Researcher: How can a small protein grip a surface that mixes charged side chains and exposed strand backbone with a greasy loop? The target is a DUF2147 domain-containing protein from Capnocytophaga.

Target sequence: MKKTIFTLVTLLLGSVLYAQNQEDIVGVWLSETKDGKFQIYEEGGLFFGKLIWMKEEFEKDGKTPKKDVNNPNKSLRNEPLKGSVILKKLKYHKGEWKNGEIYDPQSGKTYHCKAKIKNNQLILRGFVGVSLLGKNTTWTRVES

Starting minibinder: QPPYGAFFLGYSKFMQRASEMLADASAEELEALEEEEDDDDDDEELEKKAEAFLREYEERKRRQ

Modelled complex:
Amino acid sequence: MKKTIFTLVTLLLGSVLYAQNQEDIVGVWLSETKDGKFQIYEEGGLFFGKLIWMKEEFEKDGKTPKKDVNNPNKSLRNEPLKGSVILKKLKYHKGEWKNGEIYDPQSGKTYHCKAKIKNNQLILRGFVGVSLLGKNTTWTRVES
Amino acid sequence: QPPYGAFFLGYSKFMQRASEMLADASAEELEALEEEEDDDDDDEELEKKAEAFLREYEERKRRQ
Repeated sequence: MKKTIFTLVTLLLGSVLYAQNQEDIVGVWLSETKDGKFQIYEEGGLFFGKLIWMKEEFEKDGKTPKKDVNNPNKSLRNEPLKGSVILKKLKYHKGEWKNGEIYDPQSGKTYHCKAKIKNNQLILRGFVGVSLLGKNTTWTRVES
Repeated sequence: QPPYGAFFLGYSKFMQRASEMLADASAEELEALEEEEDDDDDDEELEKKAEAFLREYEERKRRQ
């Protein structure tokens, strides 16, 4: 009885700690240049990031939303940039989030993406082919 | 200009250079790039290696 109870508590504790580790990426993050905020969320065991705030949301007229004008899909080019899913399909594996994609609306290109958390900062690496051909950007968590 | 941080101001130019190298790379060059990755490299070292490889590629292409 005592041995069985201890085993059940240990397994439950382990499950909670594991879920918290992969959930560490979830939340709202401010981009390195402070120009956008991204909500990272889990869906179907994968992680996604939606652009939820832009420092400059509108064109010079102050009322026309900036749009996804360089999207390779012509039917999406009239969609507002705010609300776009920029990070897609990141998968947690052993302390990192890998095998994802990052979409760059400025070029209309999608790159491979991986992420890690270091010193309470989200370090995102976008790359082509191999991860050496890539560049990091660092996002900071928005406390709310 | 869209204000998405490093990905959209400086990052896009870097990724364009990287994509051009990848498209022109020989099988030998791709293999060398894979061998240069070191799991022990920190983020700053990876950035330096990446820039060095792009500069070398661009210099070789300019000489051709």

Modeller: The binder starts with an aromatic-rich opening loop and first helix against the target's strands and nearby loops, while its second and third helices flank the target's V130, L132 and L133. Every structure and outcome here is computed, with no laboratory measurement behind it.

Researcher: What do Y11A and D43W do to the binder?

Modeller: Together they are predicted to be harmless, with no net gain. W43 trades a salt bridge with the target's K116 for broad packing from K114 to K116 and on I123 and R125. A11 loses tyrosine's hydrogen bonds to the target backbone at G126 and K135, so gain and loss may cancel.

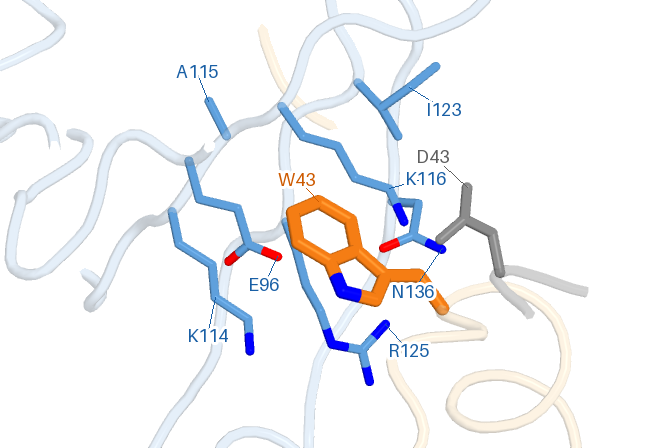
D43W near the target's K116, I123 and R125, with the old side chain gray, the new orange and target residues blue. In every panel, a dashed line is a polar contact in that particular model; the discussion ignores those that don't recur across predictions.

Researcher: And D43Y with A50Q?

Modeller: The modelled interface holds level. Y43 covers a similar patch and hydrogen-bonds to the target's E96, while Q50 bonds to R125. Those added contacts bring no evident advantage.

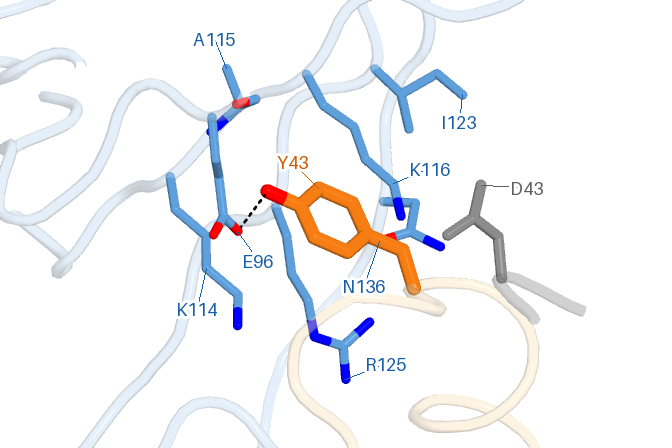
D43Y beside the target's E96, K116 and R125.

Researcher: What about A6P, in the opening loop?

Modeller: It is predicted to be harmless. Proline rests against the target's T33, which alanine only grazes, but the starting design remains the running best.

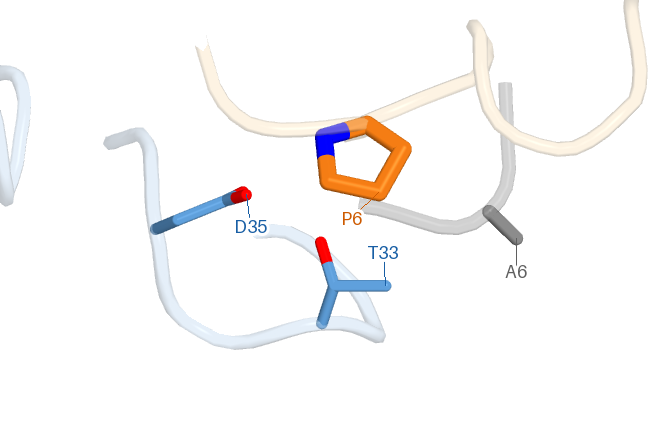
A6P near the target's T33 and D35, with the old binder overlaid on the new pose.

Researcher: Suppose D43W comes with E36A.

Modeller: The modelled interface improves, and both substitutions enter the running best. W43 again lies across the target's K114 to K116, I123 and R125, this time with the binder's Y11 intact. Long lysine and arginine stems plausibly suit a flat ring. Position 36 only skims L132 either way, though neither substitution is tested alone.

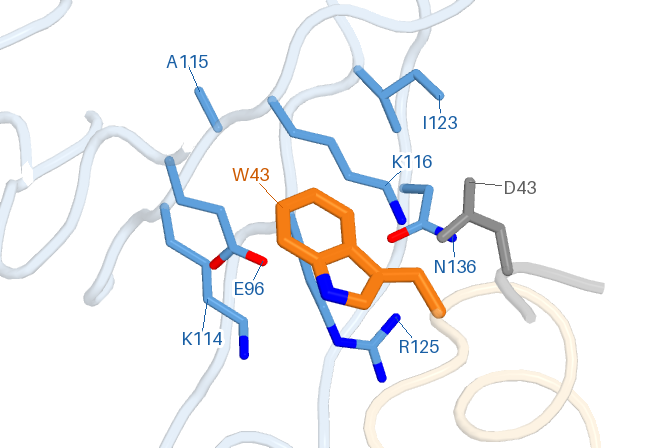
D43W among the target's K114, K116, I123 and R125.

Researcher: Then A32E with W43F?

Modeller: The modelled interface is essentially unchanged. F43 keeps tryptophan's partners and also reaches the target's E96, suggesting that a smaller ring can serve. Position 32 has no lasting contact before or after.

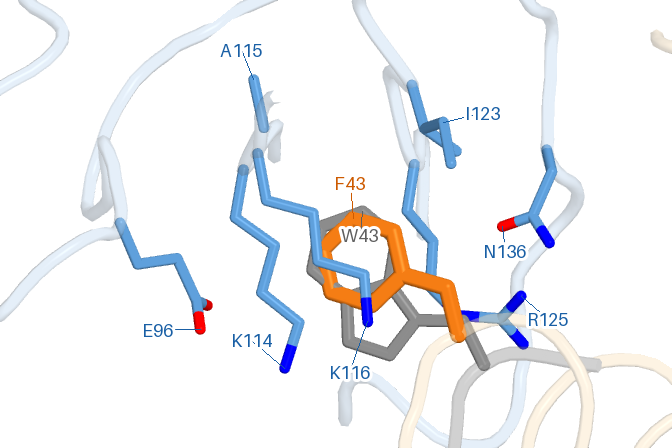
W43F beside the target's E96, K116 and I123.

Researcher: How do F7Y and E44L fare?

Modeller: They make no appreciable difference to the prediction. Y7 leaves the target's S31, T33 and D35 for Q106, so the loop seems able to settle in several ways. Position 44 stays on the fringe, near N136.

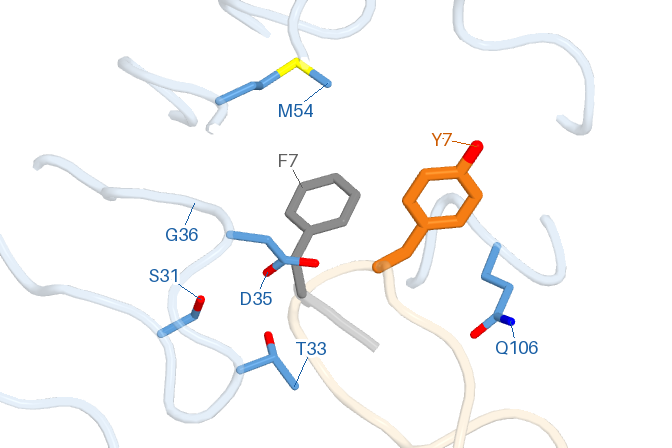
F7Y with the target's T33, D35 and Q106.

Researcher: And Y4F?

Modeller: Removing that hydroxyl is predicted to be harmless. The hydrogen bond to the target's K67 backbone goes, but the ring keeps L81 and finds L51, M54 and P105, a greasy surface that may compensate.

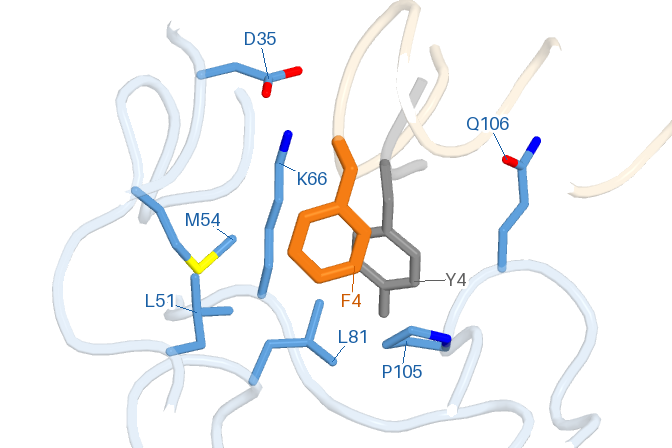
Y4F near the target's L51, M54 and L81.

Researcher: What happens with L46Q, in the third helix?

Modeller: The modelled interface neither improves nor deteriorates. Glutamine still leans on the target's L132 and replaces leucine's packing on R125 with a hydrogen bond, apparently an even exchange.

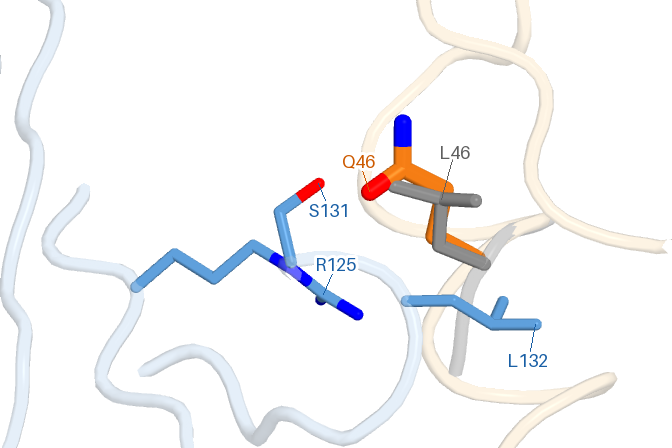
L46Q beside the target's R125 and L132.

Researcher: And its neighbour, with E47V?

Modeller: That substitution is predicted to be harmful. E47 packs against the target's N136 and hydrogen-bonds to its backbone, whereas valine hardly reaches it. The position probably needs length and polarity, and valine is also a poorer helix former.

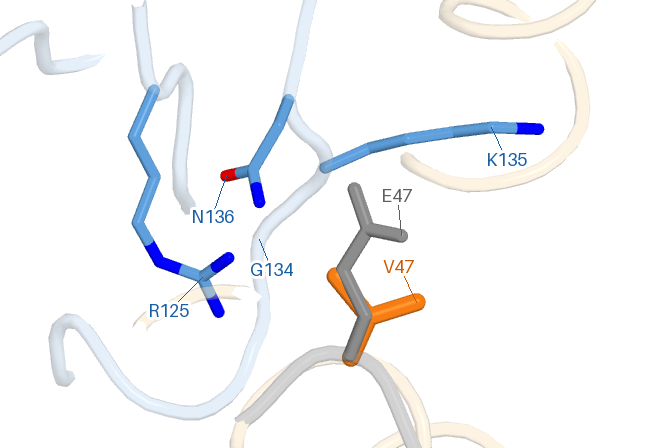
E47V near the target's K135 and N136.

Researcher: What does S19T do in the first helix?

Modeller: The modelled interface improves, so T19 joins the running best. Serine brushes the target's V128, and threonine brushes Y111 too. Such faint contacts hardly explain the gain, although the opening loop also shifts.

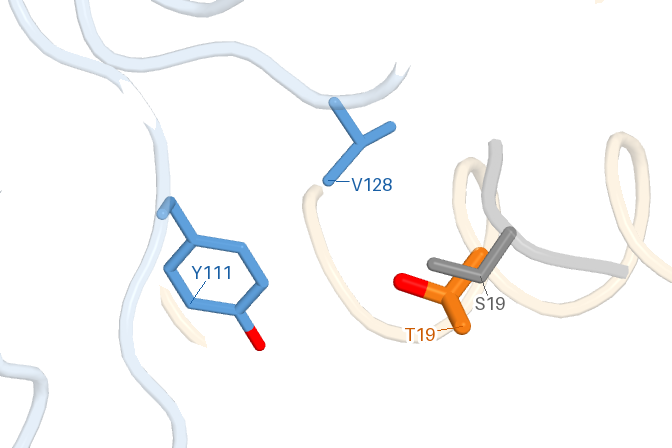
S19T beside the target's Y111 and V128.

Researcher: How about F7T with M15T?

Modeller: The modelled interface deteriorates sharply. T7 gives up packing on the target's T137 and hydrogen-bonds to D35. T15 bonds to Y111 but no longer covers G126 and F127. Two small polar groups probably cannot replace the buried hydrophobic surface, though their shares are unresolved.

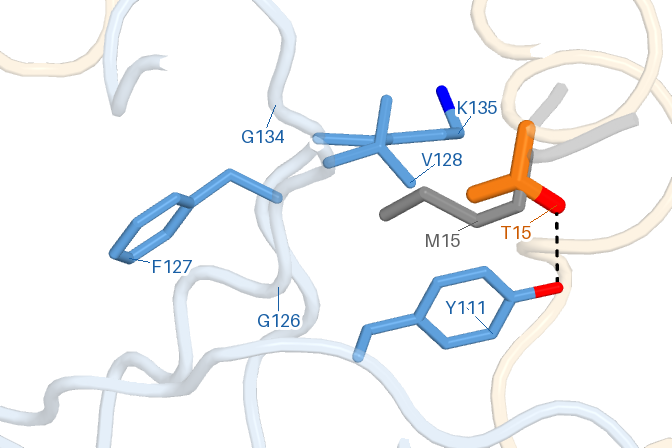
M15T with the target's Y111, G126 and F127.

Researcher: And S12Y, A36S and A50E together?

Modeller: This variant is predicted to be harmful. Y12 loses serine's hydrogen bond to the target's D104, despite gains elsewhere: S36 packs on L132, and E50 forms salt bridges with R125 and K135. The lost bond is a plausible cause, but is not isolated.

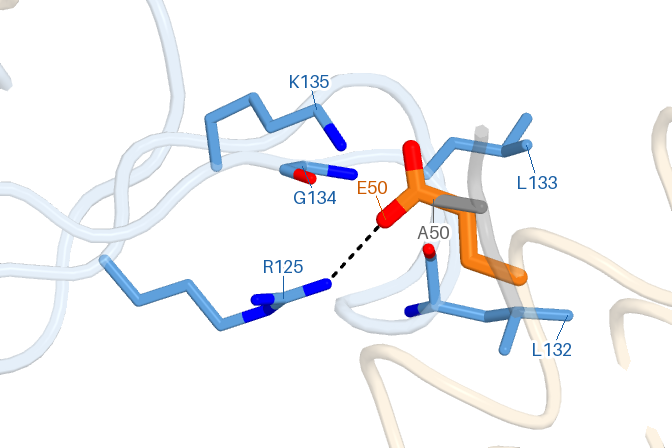
A50E near the target's R125, L132 and K135.

Researcher: What about K49R with A50G?

Modeller: The pair is predicted to be harmless. Both loosen their hold on the target's L132 and L133, which suggests that these particular contacts are dispensable.

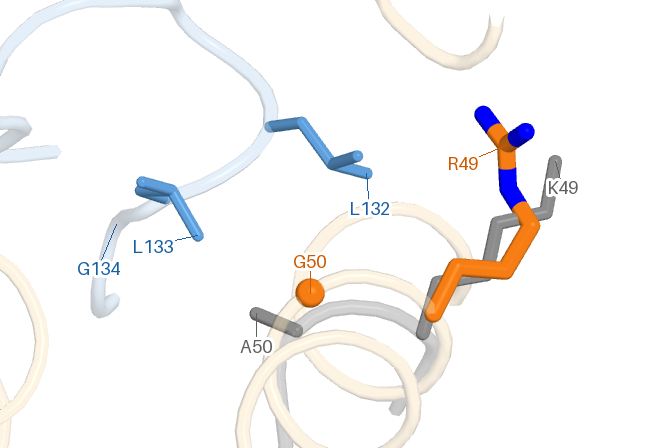
A50G and K49R beside the target's L132 and L133.

Researcher: Take P3A, G10S and F14L.

Modeller: Here the modelled interface deteriorates. Position 3 switches its backbone hydrogen bond from the target's K66 to Q106, S10 bonds to K135, and L14 keeps G134 and K135 but loses L133. Reduced packing could be responsible, as could altered loop geometry without the proline and glycine.

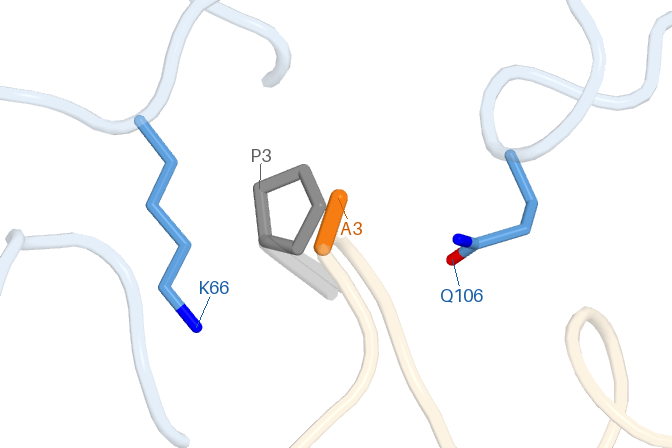
P3A with the target's K66 and Q106.

Researcher: And F7R with D41Y?

Modeller: The modelled interface stays about where it is. R7 abandons the target's T137, so phenylalanine appears replaceable there. Y41 loses a backbone bond to K116 but also removes a negative charge near E96, perhaps an offset.

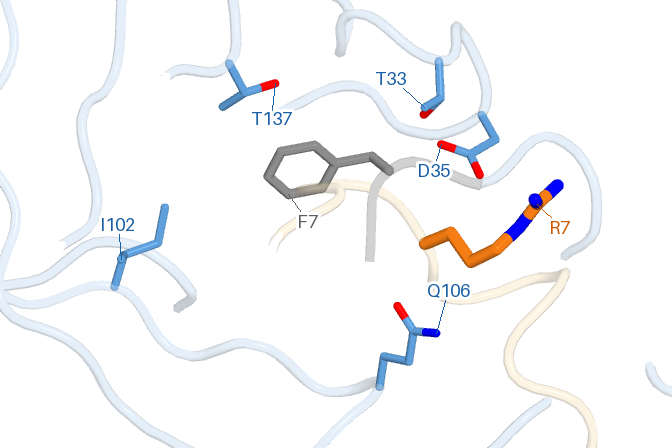
F7R near the target's T33, D35 and T137.

Researcher: What comes of F14N with Q16L?

Modeller: The combination is predicted to be harmful. N14 retains only the target's K135, losing L133 and G134, while position 16 makes no sustained contact either way. Both variants that remove F14 fare worse, which points to its ring without proving the case.

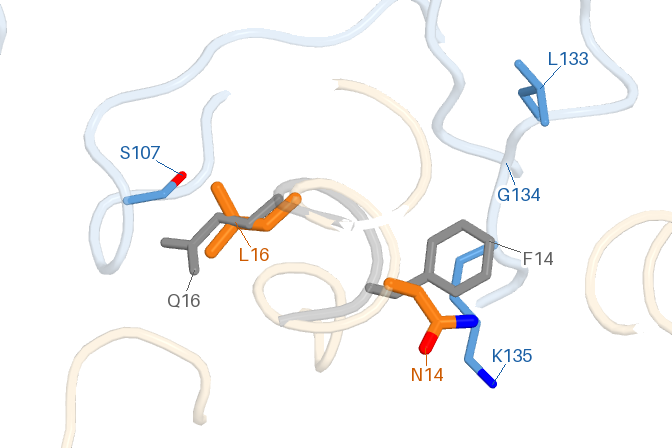
F14N and Q16L with the target's L133, G134 and K135.

Researcher: How do G5S, F8P and E37N play out?

Modeller: The modelled interface improves, and all three enter the running best. S5 adds a hydrogen bond to the target's D104. P8 sits on E32 and T137, away from phenylalanine's partners F38, I86, D104 and P105, and the binder's Y4 now meets D35 and L51. N37 keeps the bonds to S131 and L132 while adding packing on V130 and L132. A reseated, stiffer opening loop may help, but no single substitution can take the credit.

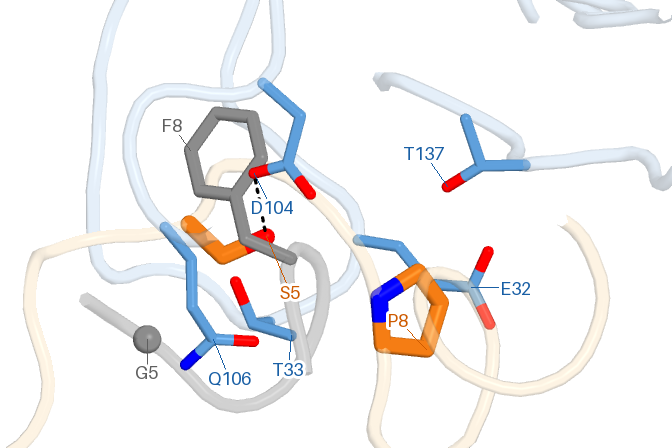
F8P and G5S near the target's E32, D104 and T137, with the old binder overlaid on the new pose.

Researcher: And Y4F, A6P and M15L on that background?

Modeller: They are predicted to be harmless, without improving anything. F4 loses the hydrogen bond to the target's D35 but keeps L51 and M54, and P6 moves from F38 to I86, I102 and D104. L15 holds only Y111, so methionine's contacts with G126 and F127 seem inessential here.

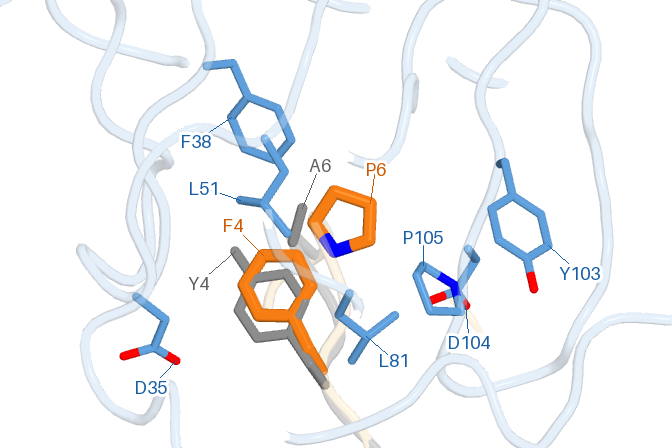
Y4F and A6P with the target's D35, F38, L51 and D104.

Researcher: Which design is best overall?

Modeller: The one carrying G5S, F8P, S19T, E36A, E37N and D43W. Its modelled interface is confident and greatly improved over the start.

Final sequence: QPPYSAFPLGYSKFMQRATEMLADASAEELEALEEANDDDDDWEELEKKAEAFLREYEERKRRQ

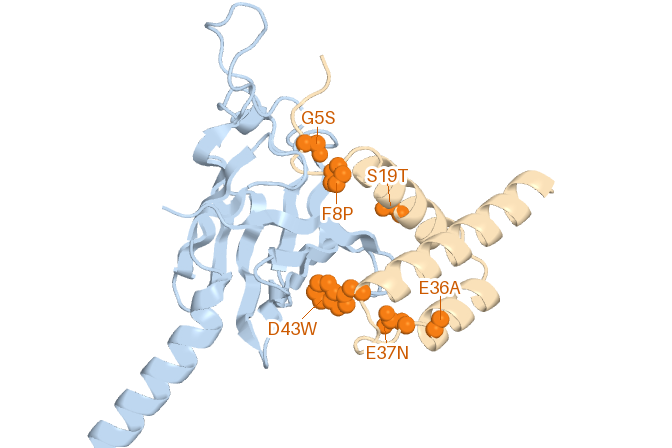
The final complex, target pale blue and binder pale orange, with changed side chains as orange spheres.

Researcher: So what does this target want?

Modeller: The predictions favor an aromatic at binder position 43 over the target's K114 to R125 patch, and another at 4 against L51 and M54. They favor keeping F14 over G134 and K135, methionine or leucine at 15 against Y111, and probably Y11 for its bonds to the target backbone. The polar anchors are E47 reaching N136, serines at 5 and 12 facing D104, and N37 at S131, with P8 and T19 also worth retaining.

Binder positions 6, 7, 46 and 49 appear more forgiving. Avoid valine at 47, and be wary of shrinking F14, enlarging S12 or placing threonine at both 7 and 15. Extra hydrogen bonds and salt bridges alone do not assure better predicted binding.